# Side-chain changes in a nanobody designed against UDP-N-acetylglucosamine 2-epimerase

The starting design is a 125-residue nanobody modelled against a largely helical surface of UDP-N-acetylglucosamine 2-epimerase from an unclassified Helicobacter.

Target sequence, possibly a single domain: MKNLLFIFGTRPEAIKLAPVILEFKKYPQIYNIIICNTEQQKELSHKALSFFGLEADINLGVMVENQSLSSLQARILVKLEEVFKNHKIDGVFIQGDTMSVFAGALSCFYHKADIFHIEAGLRSYDLLEPFPEEAIRQMVSRITTLHFAPTKKSAKSLKKEGISKDKIYQVGQTGIDALSLLNKKALQNATKFWKSKSVDVIGGGGYSINYCS

Starting nanobody: QVQLVETGGGLVQAGGSLRLSCAASGRSLSSYVVAWFRQAPGTEREFVALILGDWFTKYADSVKGRFVISRDNDKNMAYLQMNSLKSEDTAIYYCGAGDLDDVVGSIEASEIAYWGQGTQVTVSS

The two are predicted to dock like this:
């Protein structure tokens, strides 16, 4: 049984992670799904999740008045310690380049969980534009286990930055059809990664993608 | 930019079935949330069903278990199979297409960007 954490805090993140969450939920004998909403955009992220018939298992409630970026990051990291105290996390799915993404990735890295990054490899190569997203997405790539890149350009950027090609999966550029490809590739490649690095998961989930083809 | 045309409406006895079709032109439906709405006289358009890609469908409670939405991207078509029809299903049925970002969170007619002209379904008791 693999315990998968999905961390997001904004509406766009919830929308893009929902199809991946729904795909993994098809295999409850293999994967236990933990949905964590930092609530960086509380109402918007909740409504997006609810649309897909999903509900967060954990709500962090991280927004406070007048907080700095540093204060937000620290609060997310501290609140995530309770999640790791109560759950053995094998891997995390994150998407994009928000503070929830960075703090989620960093917390998982400290607890030796695998990190799967959706929409990986976007670059401006100007650390101040967009701010702080460019720096965040570059730093997240340093600790990410598998990268799901939306374009050929983003995949090339990751390779140019020293990430091995066997850790980079190009999943398509945009749109509803790209999300369908993403969810299948995320399941297939996360499963293959764990099979290559640990004792095989028995029970139809490990190579279950191939089982259905 | 996408044009939608519904067909397949008509008169049917209660307990019967109909299959509505929605033909799209101009752009591929694969890029859109495809939804069916209906409007009975004196009411607002109400949500019936939607489909996202090949991975998500959602139904109004009043039709769940009786209606099935599907799509065929190669033919640029969407379908609504309506079974076990009731007199309260009598309405004009509209096919709509909208962007995912507009539809997620609220399933309101106002969030649908493109509409067909509608097809009448009449269920006799």
């Amino acid at each position: 049984m693999k315990n998968l954490l999905f961390i997001f805090g904004t509406r766009p993140e919830a929308i893009k992670l929902a199809p991946v969450i729904l795909e993994f939920k098809k295999y409850p004998q293999i994967y236990n799904i933990i949905i964590c909403n930092t609530e960086q955009q509380k109402e918007l992220s909740h409504k997006a999740l609810s649309f897909f018939g999903l509900e967060a298992d954990i709500n962090l409630g991280v927004m406070v008045e007048n907080q700095s970026l540093s204060s937000l990051q620290a609060r997310i990291l501290v609140k995530l310690e309770e999640v790791f105290k109560n759950h053995k996390i094998d891997g995390v799915f994150i998407q994009g380049d928000t503070m929830s993404v960075f703090a989620g990735a960093l917390s998982c890295f400290y607890h030796k969980a695998d990190i799967f990054h959706i929409e990986a490899g976007l670059r401006s190569y100007d650390l101040l534009e967009p701010f702080p997203e460019e720096a965040i997405r570059q730093m997240v790539s340093r600790i990410t286990t598998l990268h799901f890149a939306p374009t050929k350009k983003s995949a090339k950027s990751l390779k140019k930055e020293g990430i091995s090609k066997d850790k980079i999966y190009q999943v398509g550029q945009t749109g509803i059809d790209a999300l369908s490809l993403l969810n299948k590739k995320a399941l297939q490649n996360a499963t293959k990664f764990w099979k290559s690095k640990s004792v095989d998961v028995i029970g139809g989930g490990g190579y279950s993608i191939n089982y259905c083809s | 930019q996408v044009q939608l045309v519904e067909t397949g409406g008509g008169l049917v006895q209660a307990g019967g079935s109909l299959r509505l079709s929605c033909a799209a032109s101009g752009r591929s439906l694969s890029s859109y949330v495809v939804a069916w709405f209906r409007q009975a006289p004196g009411t607002e358009r109400e949500f019936v069903a939607l489909i996202l890609g090949d991975w998500f469908t959602k139904y109004a409670d009043s039709v769940k278990g009786r209606f099935v939405i599907s799509r065929d991207n190669d033919k640029n078509m969407a379908y609504l199979q309506m079974n076990s029809l009731k007199s309260e299903d009598t309405a004009i049925y509209y096919c709509g297409a909208g962007d995912l970002d507009d539809v997620v969170g609220s399933i309101e007619a106002s969030e649908i960007a493109y509409w067909g002209q509608g097809t009448q379904v009449t269920v006799s008791s």

Residues are numbered sequentially along each chain, without an antibody numbering scheme. The binder's CDR2 and CDR3 loops cover a hydrophobic patch formed by target Ile15, Pro19, Leu22, Phe51, Phe52 and Ile176. Around it, binder Ser30, Asp54 and Asp101 make polar contacts with target Asp177, Lys184 and Arg11, respectively. All structures and effects on binding described here are computed, and none is measured.

## V34I, D54E and V104G

Binder Val34 has no stable target contact, while Asp54 bonds to target Ser180 and Lys184. Binder Val104 lies against target Ile15, Ala48, Phe51 and Phe52, and its backbone bonds to Arg11. Predicted binding is greatly reduced, so the starting design is retained. Glu54 loses both polar contacts and Gly104 only grazes the surface, and either loss could account for the result.

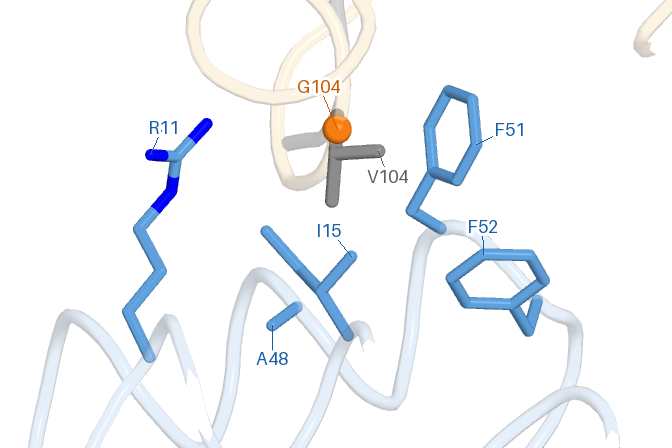
V104G beside target Arg11, Ile15, Ala48, Phe51 and Phe52, with the old side chain gray, the new residue orange and the target blue. Dashes in these pictures mark polar contacts in a single prediction; only those that persist from model to model count as bonds in the text.

## L52V and V104I

Binder Leu52 touches target Phe52 and Ile176, and Val104 occupies the site between target Ile15 and Phe51. This variant is predicted to bind better, and both changes are carried forward. Val52 meets target Phe51 and Ile176. Ile104 keeps its hydrophobic neighbours and rests against target Arg11 in place of the backbone bond, while binder Asp101 gains a salt bridge to that arginine. The pair may fit the patch more closely, although their contributions cannot be separated.

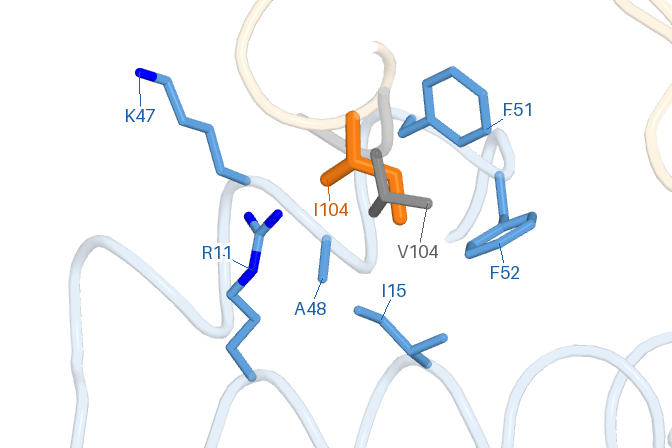
V104I among target Arg11, Ile15, Ala48, Phe51 and Phe52.

## L29I, D101E, V103L and G105E

Binder Leu29 has no stable contact, Asp101 pairs with target Arg11, Val103 touches target Phe51, and Gly105 skims target Arg11 and Lys47. The predicted effect is positive, and all four changes are kept. Glu105 forms salt bridges to both basic residues and a backbone hydrogen bond to Lys47. Glu101 preserves the Arg11 interactions, whereas Leu103 hardly reaches Phe51. Added charge complementarity is the likeliest explanation.

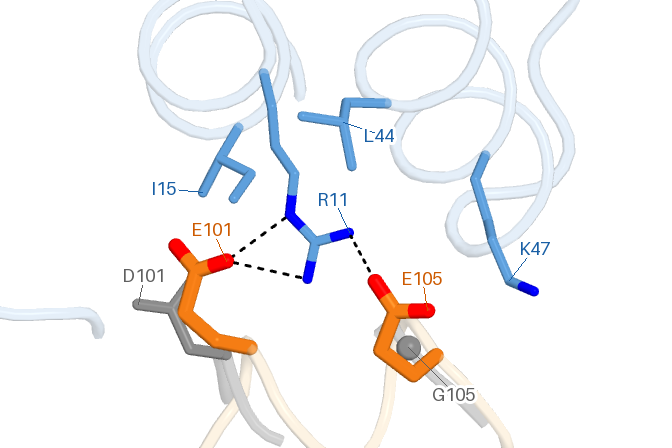
G105E and D101E near target Arg11 and Lys47.

## Y32V, F56W, L103H and I104A

Binder Tyr32 and Leu103 brush target Ile176 and Phe51, respectively. Phe56 rests on target Phe51 and Phe52, and Ile104 fills the site beside target Ala48. The calculation strongly disfavors this variant. Ala104 retains target Ile15 and Phe51 but loses Arg11, Lys47 and Ala48, and binder Glu105 also releases Lys47. An underfilled site at position 104 probably outweighs the contact Trp56 adds with target Leu22.

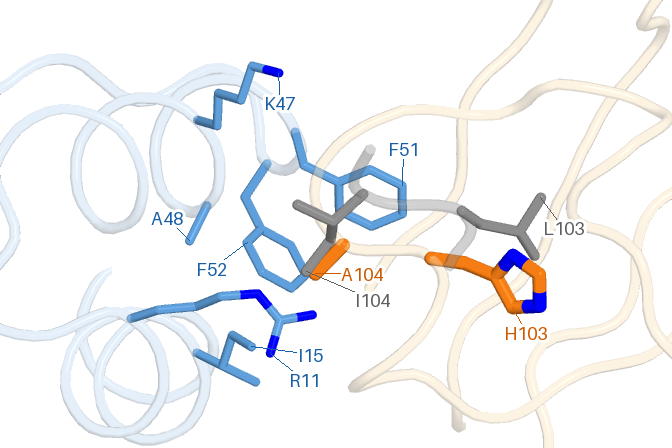
I104A and L103H with target Arg11, Ile15, Lys47, Ala48 and Phe51.

## K58E and I104Y

Binder Lys58 donates a hydrogen bond to the backbone of target Phe51, while Ile104 touches target Arg11, Ile15, Lys47, Ala48 and Phe51. The variant is predicted to bind much worse than the best design so far. Tyr104 contacts only Arg11, suggesting that its ring is too large for the site. Glu58, which cannot donate lysine's hydrogen bond, has no stable partner.

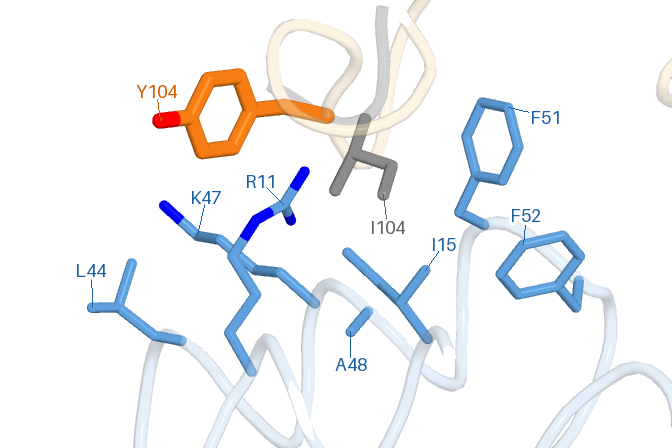
I104Y with target Arg11, Ile15, Lys47, Ala48 and Phe51.

## S30H, Y32S, G53S and F56M

Binder Ser30 bonds to target Asp177, Tyr32 and Gly53 graze target Ile176, and Phe56 lies on target Phe51 and Phe52. The predicted effect is strongly negative. His30 and Met56 keep the existing partners, but Ser53 now presses on Ile176, and binder Trp55 loses its hydrogen bond to that residue's backbone. Crowding at position 53 or lost aromatic packing at 56 may contribute.

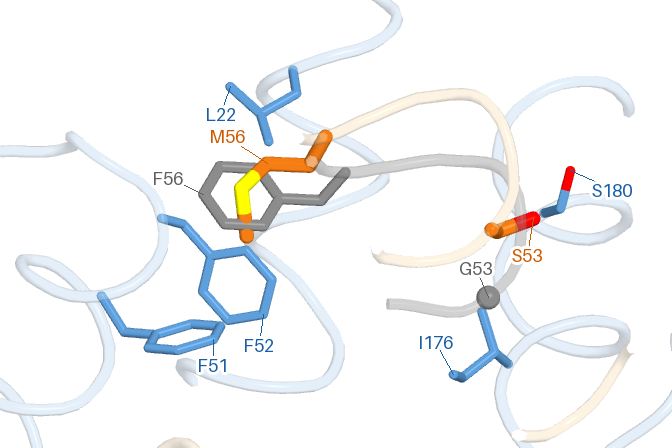
F56M and G53S near target Leu22, Phe51, Phe52 and Ile176.

## Y32F, L50H and D54N

Binder Tyr32 lightly touches target Ile176, Leu50 sits against target Phe51, and Asp54 bonds to target Ser180. Together the changes are predicted to impair binding severely. Asn54 loses the hydrogen bond, and although His50 still meets Phe51, binder Lys58 no longer bonds to the backbone there. A polar imidazole may suit this hydrophobic surface poorly.

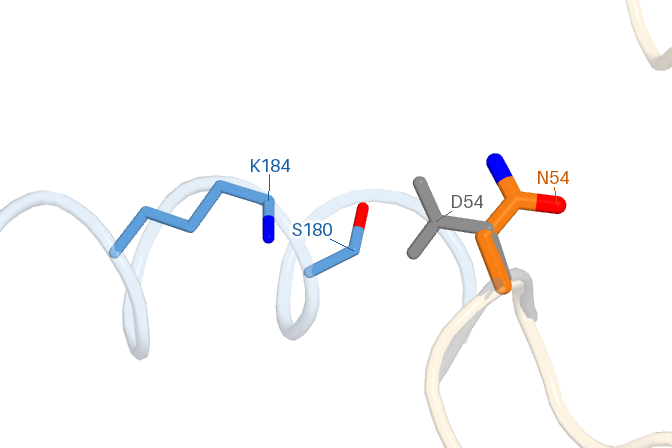
D54N beside target Ser180 and Lys184.

## S30N and Y32R

Binder Ser30 both touches and hydrogen-bonds to target Asp177, while Tyr32 has marginal contact with target Ile176. Predicted binding is essentially unchanged, and neither change is adopted. Asn30 stays against Asp177 without the bond, and Arg32 remains peripheral, so both positions appear fairly tolerant.

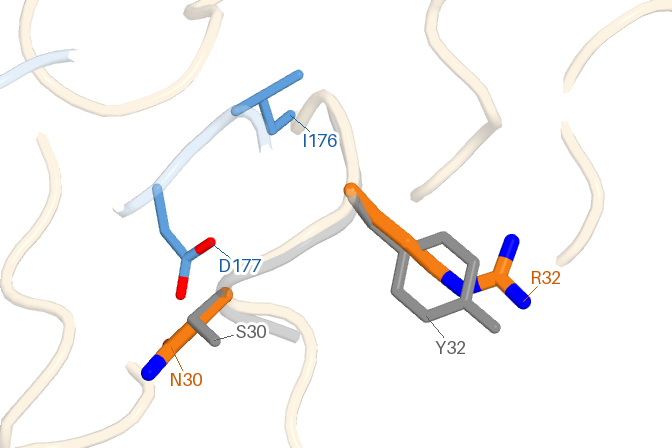
S30N and Y32R near target Ile176 and Asp177.

## S31E, W55F and E111K

Binder Ser31 skims target Ile176 and Asp177, and Glu111 has no stable contact. Trp55 covers target Pro19, Leu22, Phe52, Leu179 and Ser180 and bonds to the Ile176 backbone. Predicted binding is improved, making this the best design so far.

Glu31 lies against target Gly175 and Asp177 and hydrogen-bonds to the backbones of Ile176 and Asp177. Exposed amide groups at the start of a helix suit a carboxylate, which may offset the nearby negative charge of Asp177. Phe55 touches target Pro19, Ile176, Leu179 and Ser180, and binder Lys58 gains a bond to the backbone of target Ser50. Lys111 finds no partner but is carried forward with the other two changes.

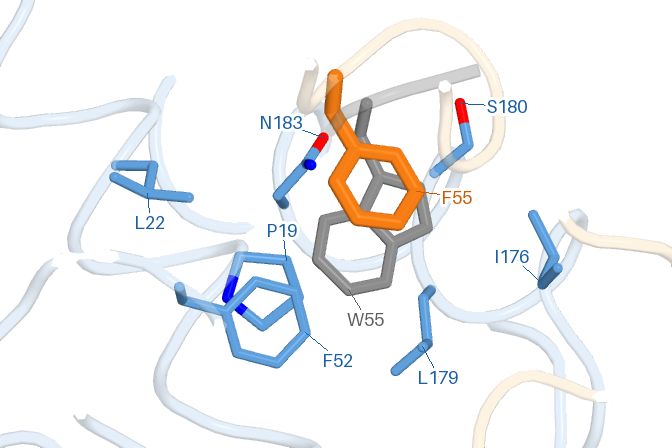
W55F among target Pro19, Leu22, Phe52, Ile176, Leu179 and Ser180.

## V33F, V52L and F55M

Binder Val33 grazes target Ile176, Val52 spans target Phe51 and Ile176, and Phe55 covers the surface between target Pro19 and Ile176. This combination is strongly disfavored by the calculation. Leu52 shifts to target Phe52, Met55 loses Ile176, and Phe33 adds no firm contact. Binder Glu31 also loses its bond to Ile176, so poorer coverage of that residue is a plausible cause.

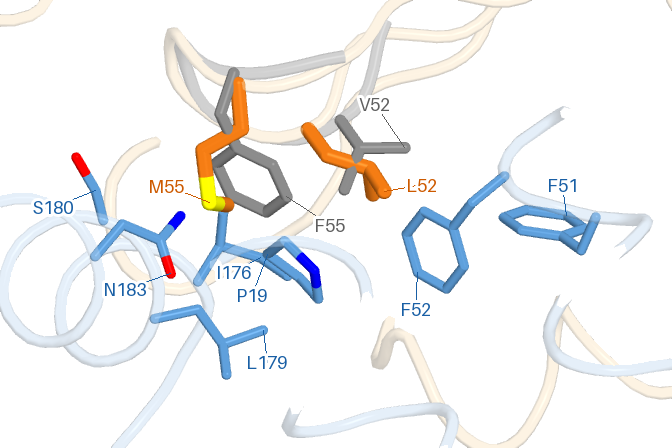
F55M and V52L with target Pro19, Phe51, Phe52, Ile176 and Leu179.

## S30T, K58E, L103Y and I107V

Binder Ser30 bonds to target Asp177, and Lys58 to the backbones of target Ser50 and Phe51. Ile107 rests on Phe51, which Leu103 only brushes. Predicted binding is sharply reduced. Thr30 keeps its bond and Tyr103 gains contact with Phe51, but Glu58 disengages, Val107 scarcely reaches the ring, and binder Glu31 loses its bonds to the target backbone. These losses probably outweigh the added packing.

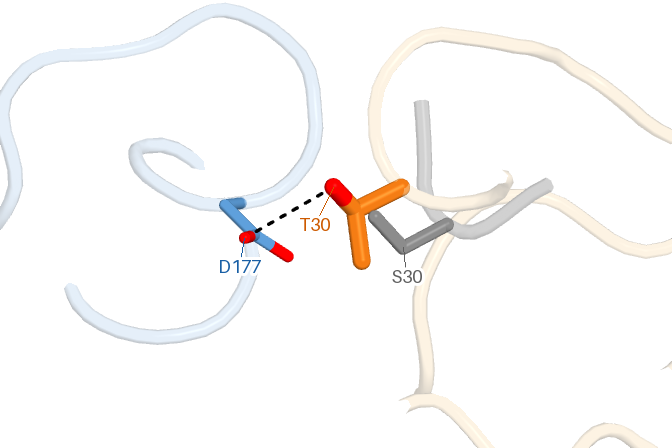
S30T beside target Asp177.

## S30Y and E31Y

Binder Ser30 bonds to target Asp177, and Glu31 to the backbones of target Ile176 and Asp177. The variant is predicted to bind worse. Tyr30 leans on Asp177 and Tyr31 just reaches Ile176, but neither forms a hydrogen bond. Aromatic bulk seems a poor substitute for these polar interactions.

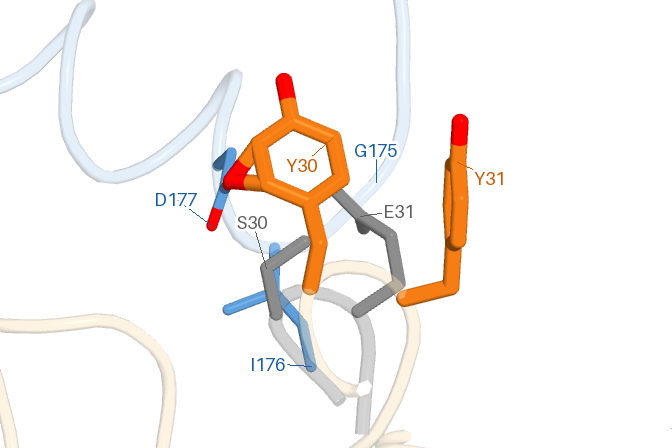
E31Y and S30Y near target Gly175, Ile176 and Asp177.

## E31R and Y32R

Binder Glu31 bonds to the target backbone close to the like-charged Asp177, while Tyr32 grazes target Ile176. The predicted effect is negative. Arg31 forms a salt bridge with Asp177 but gives up the backbone bonds, and binder Lys58 loses target Ser50. Since Y32R appeared earlier in a neutral variant, position 31 is the likelier cause: accepting bonds from the backbone may matter more than pairing charges.

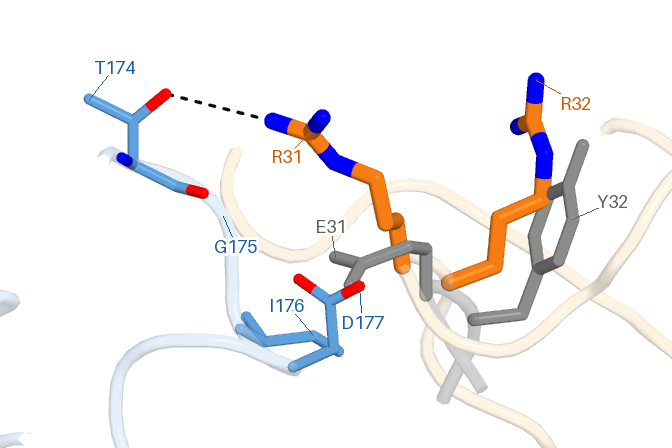
E31R and Y32R beside target Thr174, Gly175, Ile176 and Asp177.

## G53R and L103H

Binder Gly53 and Leu103 make only glancing contact with target Ile176 and Phe51, respectively. Replacing them is predicted to impair binding greatly. The nanobody shifts on the target, Arg53 ends up brushing target Gln173, and binder Ser30 and Glu31 lose hydrogen bonds. His103 remains marginal. Position 53 may have little room for a side chain.

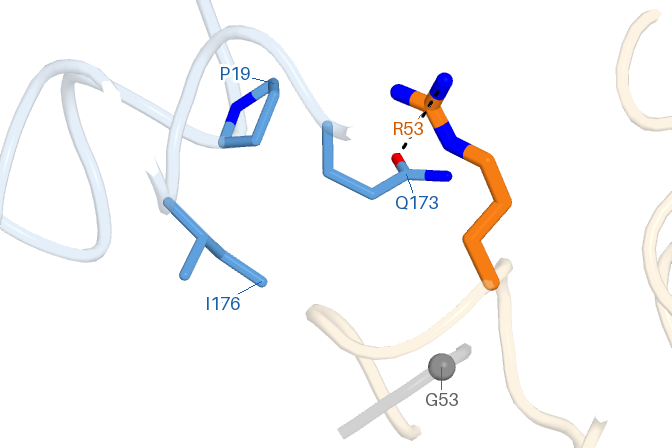
G53R with target Pro19, Gln173 and Ile176.

## G53F, K58R and L100N

Binder Gly53 borders target Ile176, Lys58 bonds to the backbones of target Ser50 and Phe51, and Leu100 spans target Phe51 and Ile176. The variant is predicted to bind far worse. It cannot be placed reliably on the target, so no new contacts can explain the result. Crowding at position 53 and loss of the hydrophobic Leu100 are both possible causes.

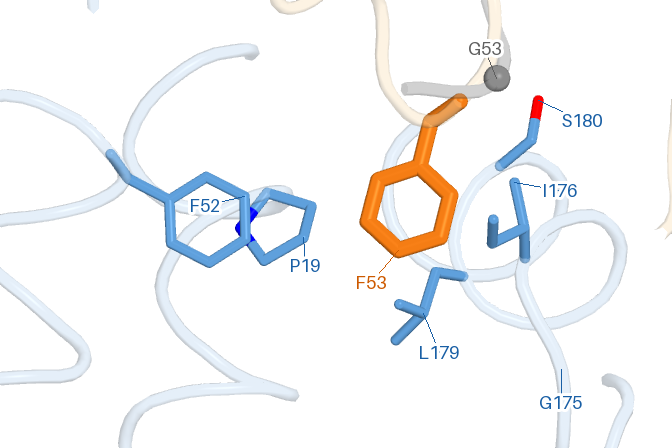
G53F, overlaid on the earlier design's pose, with target Pro19, Phe52, Gly175 and Ile176.

## D54N and I107W

Binder Asp54 bonds to target Ser180 and forms a salt bridge with target Lys184, while Ile107 touches target Phe51. The calculation disfavors the pair. Neutral Asn54 holds Ser180 but loses the salt bridge, and Trp107 stays on Phe51. Binder Glu31 also loses its bonds to the target backbone, so the missing charge may be only part of the reason.

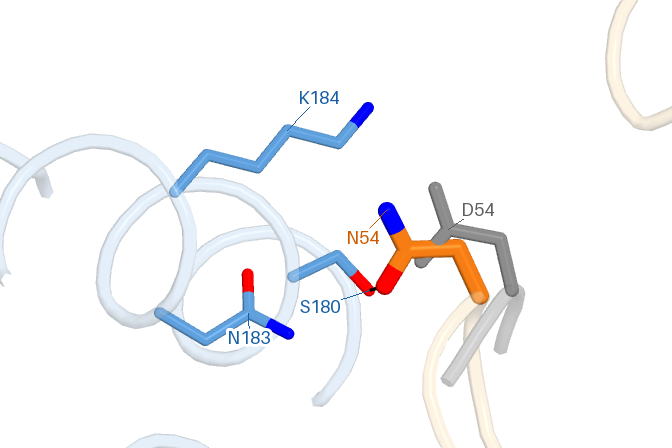
D54N near target Ser180, Asn183 and Lys184.

## S30N, F55N, F56I and K58H

Binder Ser30 bonds to target Asp177, and Lys58 to target Ser50 and Phe51. Binder Phe55 and Phe56 cover much of the hydrophobic patch. Predicted binding is much reduced. Asn55 leaves the patch and only skims target Lys26, while Ile56 keeps target Phe52 but trades Leu22 and Phe51 for Pro19. His58 retains the Phe51 bond, but binder Asn30 and Glu31 no longer hydrogen-bond to the target. Removing both phenyl rings probably contributes.

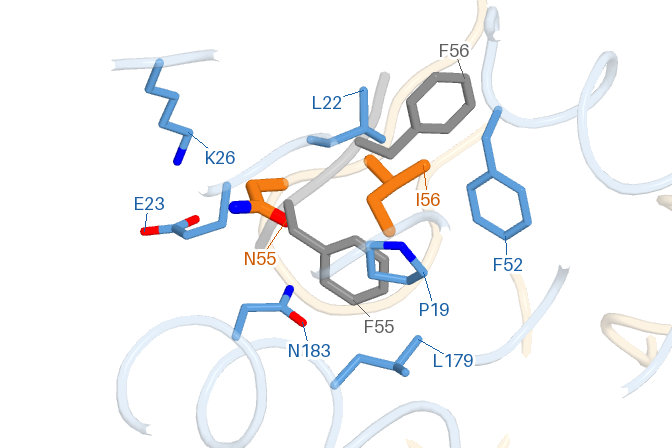
F55N and F56I with target Pro19, Leu22, Lys26, Phe52 and Leu179.

## The design combining L29I, S31E, L52V, W55F, D101E, V103L, V104I, G105E and E111K

The best design overall is the one obtained on adding S31E, W55F and E111K. It is predicted to bind far better than the starting nanobody, and its interface is modelled with confidence.

Final sequence: QVQLVETGGGLVQAGGSLRLSCAASGRSISEYVVAWFRQAPGTEREFVALIVGDFFTKYADSVKGRFVISRDNDKNMAYLQMNSLKSEDTAIYYCGAGDLEDLIESIEASKIAYWGQGTQVTVSS

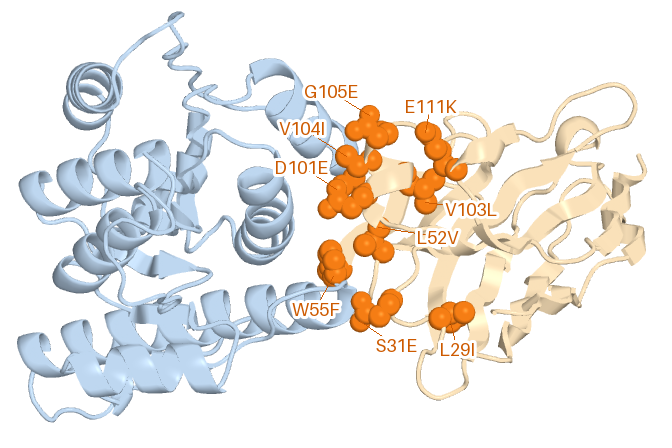
The final complex, with the target pale blue, the binder pale orange and side chains that differ from the start as orange spheres.

## What the predictions favor at this site

Every variant combines several changes, so preferences at single positions are inferences. The predictions favor hydrophobic coverage of target Phe51 and Ile176 and their neighbours, supplied by aliphatic residues at binder positions 50, 52, 100, 104 and 107 and aromatic rings at 55 and 56. Position 104 appears to need a medium-sized branched side chain such as isoleucine, since variants with glycine, alanine or tyrosine there all fare much worse.

Around this core, the calculation favors acidic binder residues at 54, 101 and 105, facing target Lys184, Arg11 and Lys47, respectively. It also favors hydrogen bonds to the target backbone, accepted by binder Glu31 and donated by Lys58. Binder positions 30 and 32 seem more permissive. The predictions argue against adding a side chain at binder Gly53, reversing the charge at 31 or 58, or placing polar residues in the hydrophobic core.